Student: The target is an aminoglycoside 3'-phosphotransferase from Bacteroidota: MDISKDVKNQLDKYFGNYTTTQISGGSTNAELFRVTTDESKSFILKKQIYSNHNVSLKYDYQNYLWLDVKIPVPKIIFYEQLSDFELLCMTELQGKTLEYYFDKIETEEIIKQYAISLKKLHSLKIDNTALVQHLDLKISKARFNLDSGLIDFTDLQPENQTYSPEELFVKLLSIKPSDYELVFTHGDYCFDNLIFDNHNLSGFIDIGNGGIADKYQDIALAVRNIRDNFRPEMVDIFYKVYGLDKPNKNKIEFYILLDEFF

The starting nanobody is: QVQLQESGGGLVQAGGSLRLSCAASGSLFRAPWIGWYRQAPGKEREFVAAIKVDGETYYRDSVKGRFTISRDNAKNTVYLQMNSLKPEDTAVYYCAAHEPYGSKRERYWGQGTQVTVSS

Structure prediction before any mutation:
């Protein structure tokens, strides 16, 4: 049995006959399961224990509801809070992460689709019903993570590993932007969080850090992901396709550095 | 299948030199960077040096001018040349890299090699 009795009791409320298969064991506080029904329909169940370090699945739930029918995302089956953990169950998007295609599709096409998908998300009309990702609160959370020893400093970019943790935070505050171009951001925009069925976007996943923020919250992470996986000059394809004639290098630096605390 | 293997550690007198090697599998050698870290008994693991795939290098202040990190792309190997060694450089030295593909960058560690600097 891959799941606990408590999890099975929740699934039984929503499904008839089904099987479960664990598909992720790599996350620190989260487990991911595929739920397969008799009709061969497939669903994703995320189980997450409560933690001061993790973002609650309630924000994934709220963001998926807001994004529904606006842009391709999983449809929510249920969200439940139990005593020790929370559960989020959703439809499984068809296809594979964009990372899966790295050795199957030309790099230029990967980067074009990465840019097109983000531009589509950032083009959504926003209103006062979307979650807001306040920058000052995110900076306060970064401070909390630093003070609580929750940051693995061996994972930082090498230029940042030459500084003490306190020096990095001082630098972060010194380059904090004072102006914003607000869009609905993904909040963790990486190749693993896009599902493609060959050349077609099936949808966005892992949206728990999403909400209204400066578009550079996502652009900076996209730039870092391209630099980490491909030649640095490939970033220019991303800029062109997204529509950044003059990329704001200071904001890119700021949001990449901010992410180091998470 | 994915591995990092350190070698070149040993016992050396203060003022001496050692050259550490980190042999990497092909996929790990193409990581955005490969770094050297060290851990003395009872202490936390600390950054020593890193080299990016484009050749840019970074050093902990206490080793600048004494240590040099380099890479040999033909041998899939990263080196740490350690000169003017001091007793406080005594530690197990580890190399580390992350998976070069995808957005999840798992950090991979070698087994470590002991460096002991006697006074």
């Amino acid at each position: 049995m891959d799941i606990s009795k408590d999890v099975k009791n929740q699934l039984d409320k929503y499904f008839g006959n089904y099987t479960t298969t664990q598909i992720s064991g790599g996350s620190t506080n989260a487990e991911l399961f595929r739920v397969t029904t008799d009709e061969s329909k497939s669903f994703i169940l995320k189980k997450q224990i409560y933690s001061n370090h993790n973002v609650s699945l309630k924000y994934d739930y709220q963001n998926y509801l807001w994004l529904d029918v606006k842009i391709p995302v999983p449809k929510i089956i249920f969200y439940e809070q139990l005593s020790d953990f929370e559960l989020l169950c959703m439809t499984e998007l068809q296809g594979k992460t964009l990372e899966y295609y790295f050795d199957k599709i030309e790099t230029e096409e990967i980067i074009k689709q990465y840019a097109i998908s983000l531009k589509k998300l950032h083009s959504l009309k926003i209103d006062n019903t979307a979650l807001v990702q306040h920058l000052d609160l995110k900076i306060s959370k970064a401070r909390f993570n630093l003070d609580s020893g929750l940051i693995d400093f061996t994972d930082l970019q090498p230029e940042n590993q030459t500084y003490s943790p306190e020096e990095l935070f001082v630098k972060l505050l010194s380059i904090k932007p004072s102006d914003y171009e607000l869009v609905f951001t993904h909040g963790d925009y990486c190749f693993d969080n896009l599902i493609f069925d060959n050349h077609n976007l099936s949808g966005f996943i892992d949206i728990g850090n999403g909400g209204i923020a400066d578009k550079y919250q996502d652009i900076a992470l996209a730039v870092r992901n391209i630099r980490d996986n491909f030649r640095p000059e490939m970033v220019d394809i991303f800029y062109k396709v997204y529509g950044l004639d003059k990329p704001n290098k200071n904001k890119i630096e700021f949001y990449i550095l901010l992410d180091e605390f998470f | 299948q994915v591995q990092l293997q350190e070698s070149g550690g040993g016992l050396v007198q203060a003022g001496g030199s050692l050259r550490l090697s980190c042999a990497a599998s092909g996929s790990l050698f193409r990581a955005p960077w490969i770094g050297w870290y060290r851990q003395a008994p009872g202490k936390e693991r600390e950054f020593v040096a890193a080299i990016k795939v484009d050749g840019e290098t970074y050093y902990r202040d206490s080793v600048k001018g004494r240590f040099t990190i380099s890479r040999d792309n033909a041998k899939n190997t990263v080196y740490l040349q350690m000169n003017s060694l001091k007793p406080e450089d005594t530690a197990v030295y580890y190399c580390a890299a992350h998976e070069p593909y995808g957005s999840k960058r798992e950090r991979y560690w070698g087994q470590g090699t002991q460096v002991t600097v006697s006074s």

Where does it sit?

Tutor: On an acidic surface spanning target D152 to T162, C190 to D192 and R224 to N229. Numbering is sequential along each chain, not an antibody scheme. Every structure and outcome here is computed rather than measured.

Student: In round one, does K52R+Y58P+Y101F+R105S tighten or loosen the modelled complex?

Tutor: It loosens it greatly. Originally, binder K52 and R105 form salt bridges with target E159 and D228, while binder Y58 and Y101 rest against target P158 and F102. The variant cannot be placed reliably, so its contacts explain nothing.

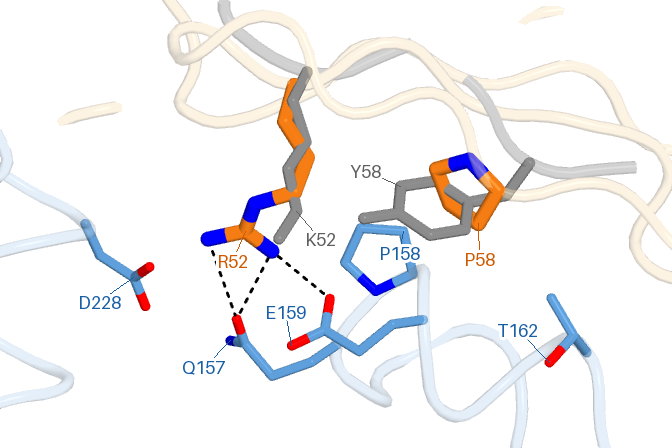
K52R+Y58P near target P158 and E159, with old side chains gray, new ones orange and target residues blue. Throughout, dashed lines are the polar contacts of just the one model drawn; the text counts only contacts that most of the models share.

Student: How does predicted binding shift with P32L+A50T+Y58N+G102K?

Tutor: Sharply downward, in the model. Binder N58 keeps target P158 but loses the tyrosine's contact with E159. Binder K102 only grazes target D192, and binder Y101 leaves target F102. Lost packing may contribute.

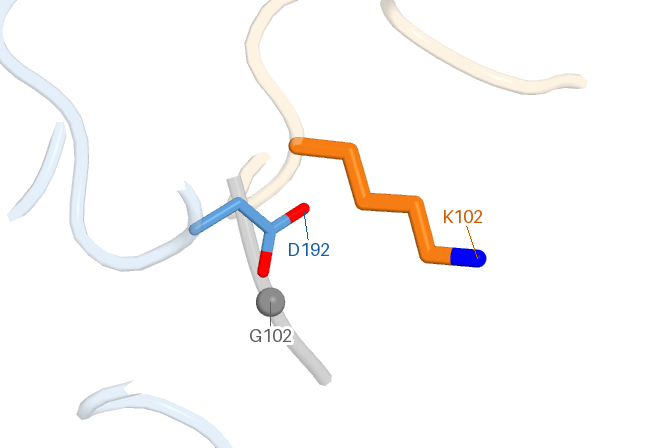
G102K near target D192, with the old binder laid onto the new pose.

Student: Would you expect P32V+I34V+K52Y+K104R to bind less well than the running best?

Tutor: No, comparable binding is expected, so the start stays. Binder Y52 gives up the salt bridge to target E159, while binder R104 gains one to target D192, perhaps compensating. Binder V32 touches target D228 as proline does.

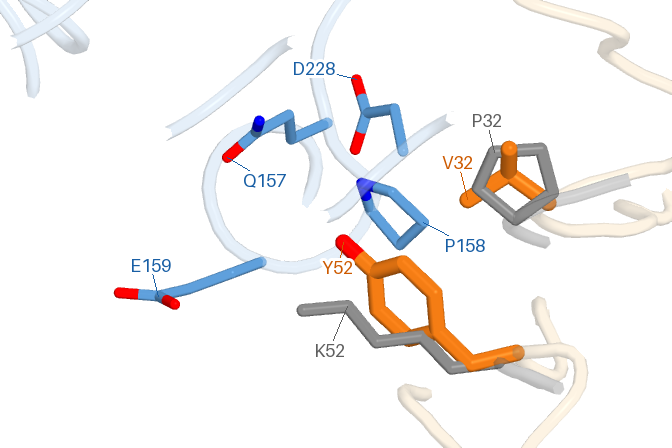
K52Y+P32V near target P158, E159 and D228.

Student: What does S103L+R105V do to the complex?

Tutor: It loosens it greatly in the model. Binder L103 trades a hydrogen bond to target D192 for added packing on D188 and L221, and binder V105 loses the salt bridge to target D228. Hydrocarbon side chains probably suit these carboxylates poorly.

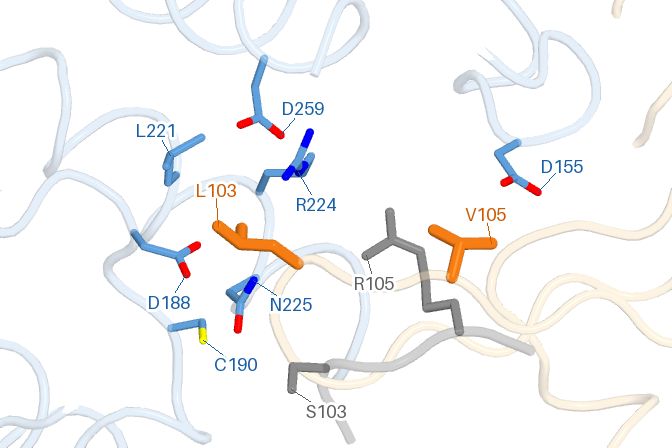
S103L+R105V near target D155, D188, C190 and L221, with the old binder laid onto the new pose.

Student: Which way does binding move with V53R+R107Q?

Tutor: Predicted binding rises, making this the running best. Binder V53 has no steady contact, whereas arginine hydrogen-bonds to the backbone of target R227, D228 and F230. Binder Q107 loses the salt bridge to target D155 but hydrogen-bonds to D152 and T154. The long reach of binder R53 plausibly helps, though neither substitution is tested alone.

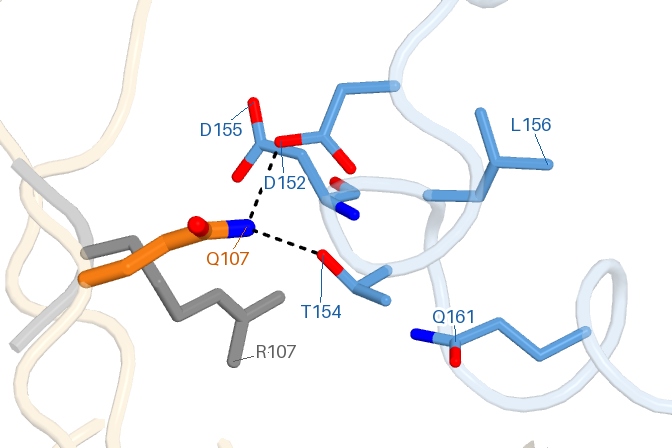
R107Q near target D152, T154 and D155.

Student: On that background, is P32V+P100A+K104R+Q107K expected to weaken binding?

Tutor: No, it is predicted to be similar, and the substitutions are not kept. Binder K107 gains salt bridges to target D152 and D155, but binder A100 loses target N229, and nearby hydrogen bonds to target D188 and D192 disappear. These may cancel.

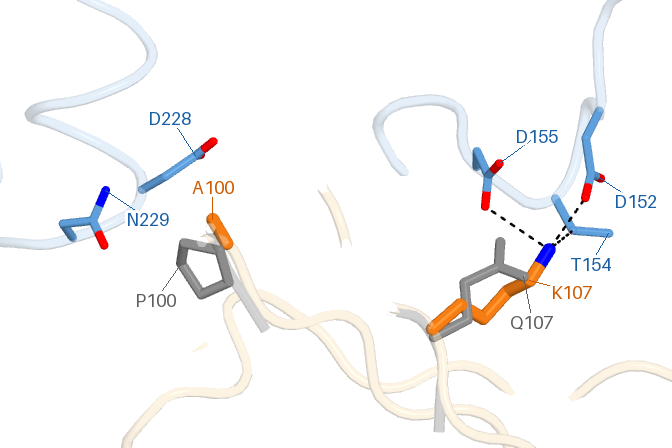
Q107K+P100A near target D152, D155, D228 and N229.

Student: Is the complex tighter or looser with P32N+Y58L+P100Y+G102H?

Tutor: Much looser, as modelled. Binder Y100 and H102 add hydrogen bonds to target Q157 and D192, yet binder R105 switches its salt bridge from target D228 to E260. Bulkier residues may rearrange CDR3, the third binding loop, at a cost the new bonds cannot repay.

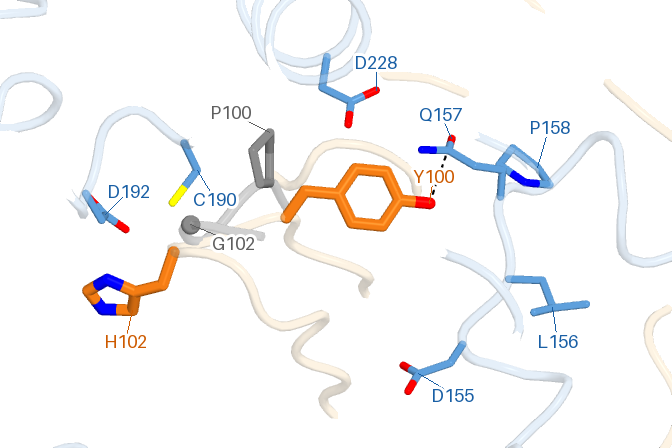
P100Y+G102H near target Q157, D192 and D228.

Student: Does W33Y+G102K shift binding?

Tutor: Downward, by prediction. Binder W33 lies across target L156, Q157 and P158; tyrosine adds hydrogen bonds but packs only against P158. The backbone of binder residue 102 switches from target D192 to E99, and binder P100 loses its packing. Either substitution could be responsible.

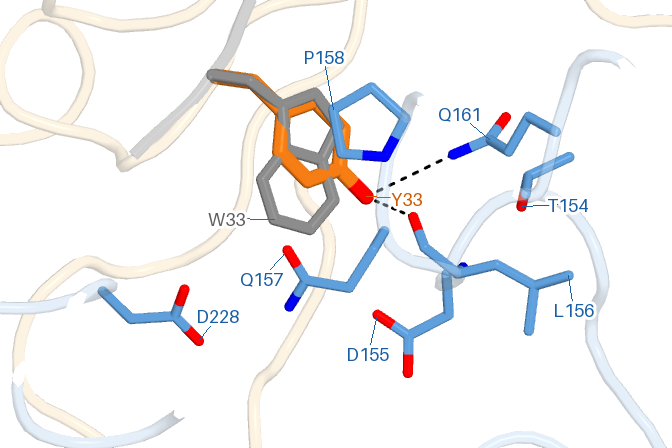
W33Y near target L156, Q157, P158 and Q161.

Student: Is R53N+Y58Q+Y59H+G102T expected to bind less well than the running best?

Tutor: Yes, predicted binding is far weaker. The shorter binder N53 reaches the backbone of target D228 but no longer R227 or F230, and binder R105 loses its salt bridge. Binder Q58 and T102 still touch the target, so keeping contact is apparently not enough.

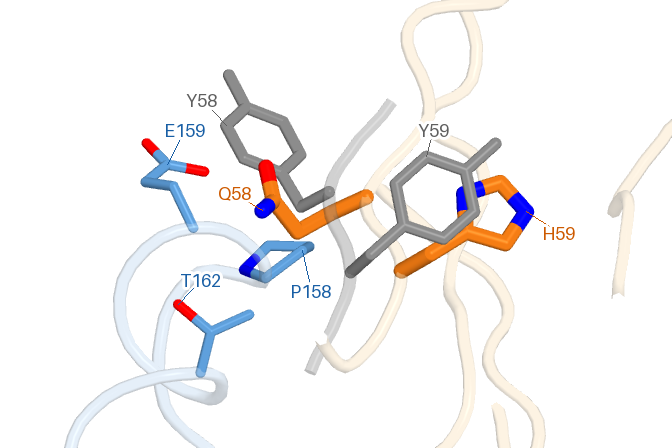
Y58Q+Y59H near target P158, E159 and T162.

Student: Does A50I+Y58L tighten or loosen things?

Tutor: The computed complex loosens greatly. Binder I50 presses against target P158 and Q161, where alanine only brushes P158. However, binder L58 loses target E159, and binder E56 now lies near that like charge. This patch may prefer a small residue beside an aromatic ring.

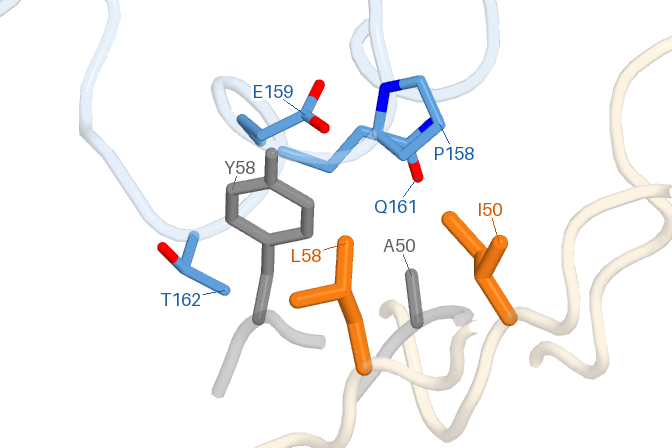
Y58L+A50I near target P158, E159 and Q161.

Student: How does binding respond to W33V+R105K?

Tutor: It falls steeply in the prediction, and the pose moves. Binder V33 retains only target P158 from tryptophan's broad footprint, while binder K105 pairs with target E260 instead of D228. Preserving a charge need not preserve its partner.

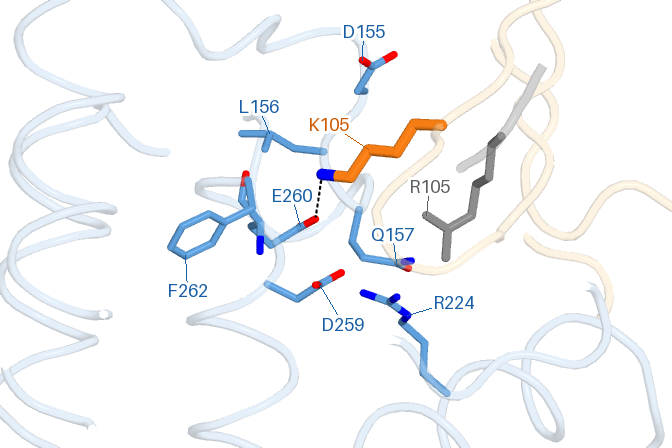
R105K near target D155, R224 and E260.

Student: Should P32V+K52Y+Y101S+Q107R bind less well than the running best?

Tutor: No, better binding is expected, and it becomes the running best. Binder R107 adds salt bridges to target D152 and D155, and binder Y52 replaces a salt bridge to target E159 with a hydrogen bond. Where binder Y101 hardly makes contact, the S101 backbone bonds to target N225 and N229, while binder G102 pairs with the backbone of target F191 and D192. Serine may let the loop settle closer, but its effect is not isolated.

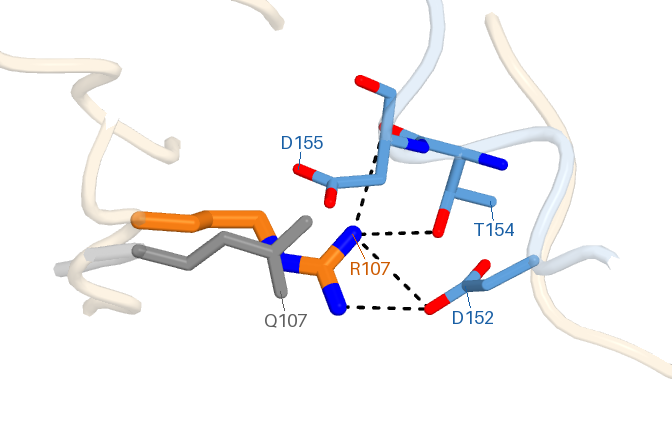
Q107R near target D152, T154 and D155.

Student: From there, does G102I+R105K tighten or loosen the complex?

Tutor: It loosens the modelled complex greatly. Binder I102 touches target C190 but forfeits glycine's backbone bonds. Binder K105 rests on target D155, abandoning arginine's contacts with Q157, R224 and D228. Both losses plausibly matter.

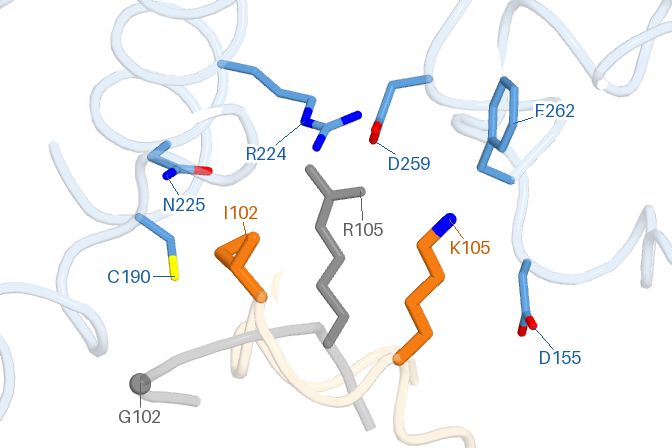
G102I+R105K near target D155, C190 and R224, with the old binder laid onto the new pose.

Student: What shift, if any, comes with Y52K+E99F+S101L+R107Q?

Tutor: Predicted binding drops. Binder Q107 offers hydrogen bonds but no salt bridges. Binder L101 loses the backbone bonds to target N225 and N229, and its neighbouring glycine loses those to target F191 and D192. Binder position 99 has no steady contact either way.

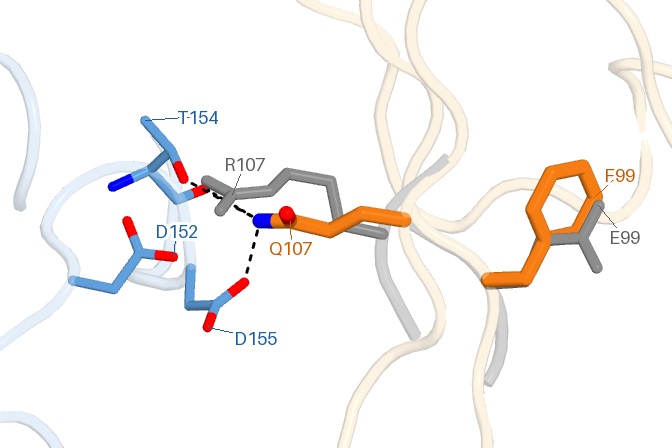
R107Q+E99F near target D152, T154 and D155.

Student: Is V32N+Y59T+G102N+R107H expected to bind less well?

Tutor: Yes, modelled binding is far weaker, with a shifted pose. Binder N102 loses glycine's backbone bonds, H107 lacks arginine's salt bridges, and W33 slips off target L156 and Q157. A new hydrogen bond from binder N32 to target D228 apparently cannot compensate.

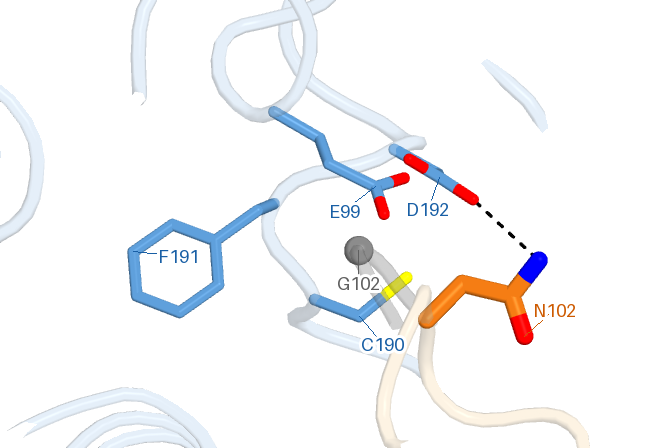
G102N near target E99, C190, F191 and D192.

Student: And does Y58R+H98F+S101V+R105K tighten or loosen the complex?

Tutor: The predicted complex is much looser. In the running best, binder Y58 covers target P158, E159 and T162, while binder H98, S101 and R105 bond to target D155, N225 and D228, respectively. The variant has no trustworthy pose, so the cause stays open.

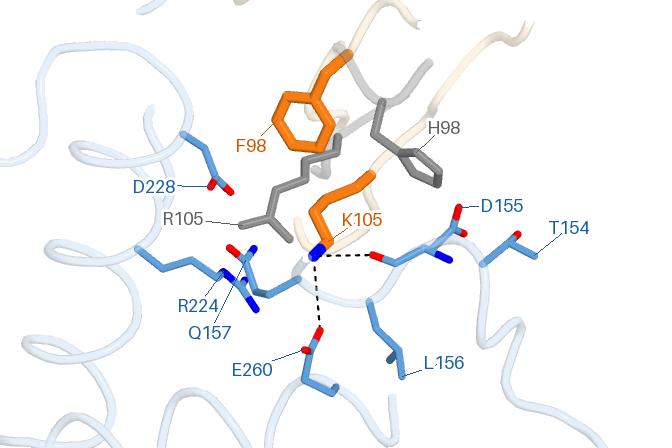
R105K+H98F near target D155, Q157 and D228.

Student: Which design comes out best overall?

Tutor: The one from round twelve, which differs from the start by P32V+K52Y+V53R+Y101S. It has a confidently modelled interface and far better predicted binding than the start.

Its sequence is: QVQLQESGGGLVQAGGSLRLSCAASGSLFRAVWIGWYRQAPGKEREFVAAIYRDGETYYRDSVKGRFTISRDNAKNTVYLQMNSLKPEDTAVYYCAAHEPSGSKRERYWGQGTQVTVSS

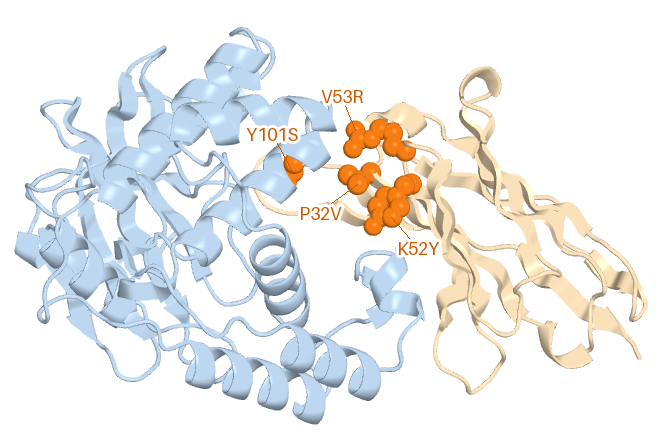
The final complex, with the target pale blue, the binder pale orange and side chains that differ from the start as orange spheres.

Student: So what does this target want from a binder?

Tutor: The predictions favor aromatic cover around target P158 and Q161, supplied by binder W33, Y37, F47, Y52 and Y58, with a small A50 alongside. They favor arginine at binder positions 53, 105 and 107: the first reaches the backbone of target D228, the second its carboxylate, and the third target D152 and D155. In CDR3, they favor compact binder S101 and G102, whose backbones meet target N225, N229, F191 and D192.

Binder position 32 appears to accept proline or valine, and 52 lysine or tyrosine. By contrast, every variant replacing binder W33, Y58, G102 or R105 is predicted to bind worse, even with lysine at 105. Those substitutions always come with others, so individual blame is an inference, but the predictions favor leaving those four residues alone.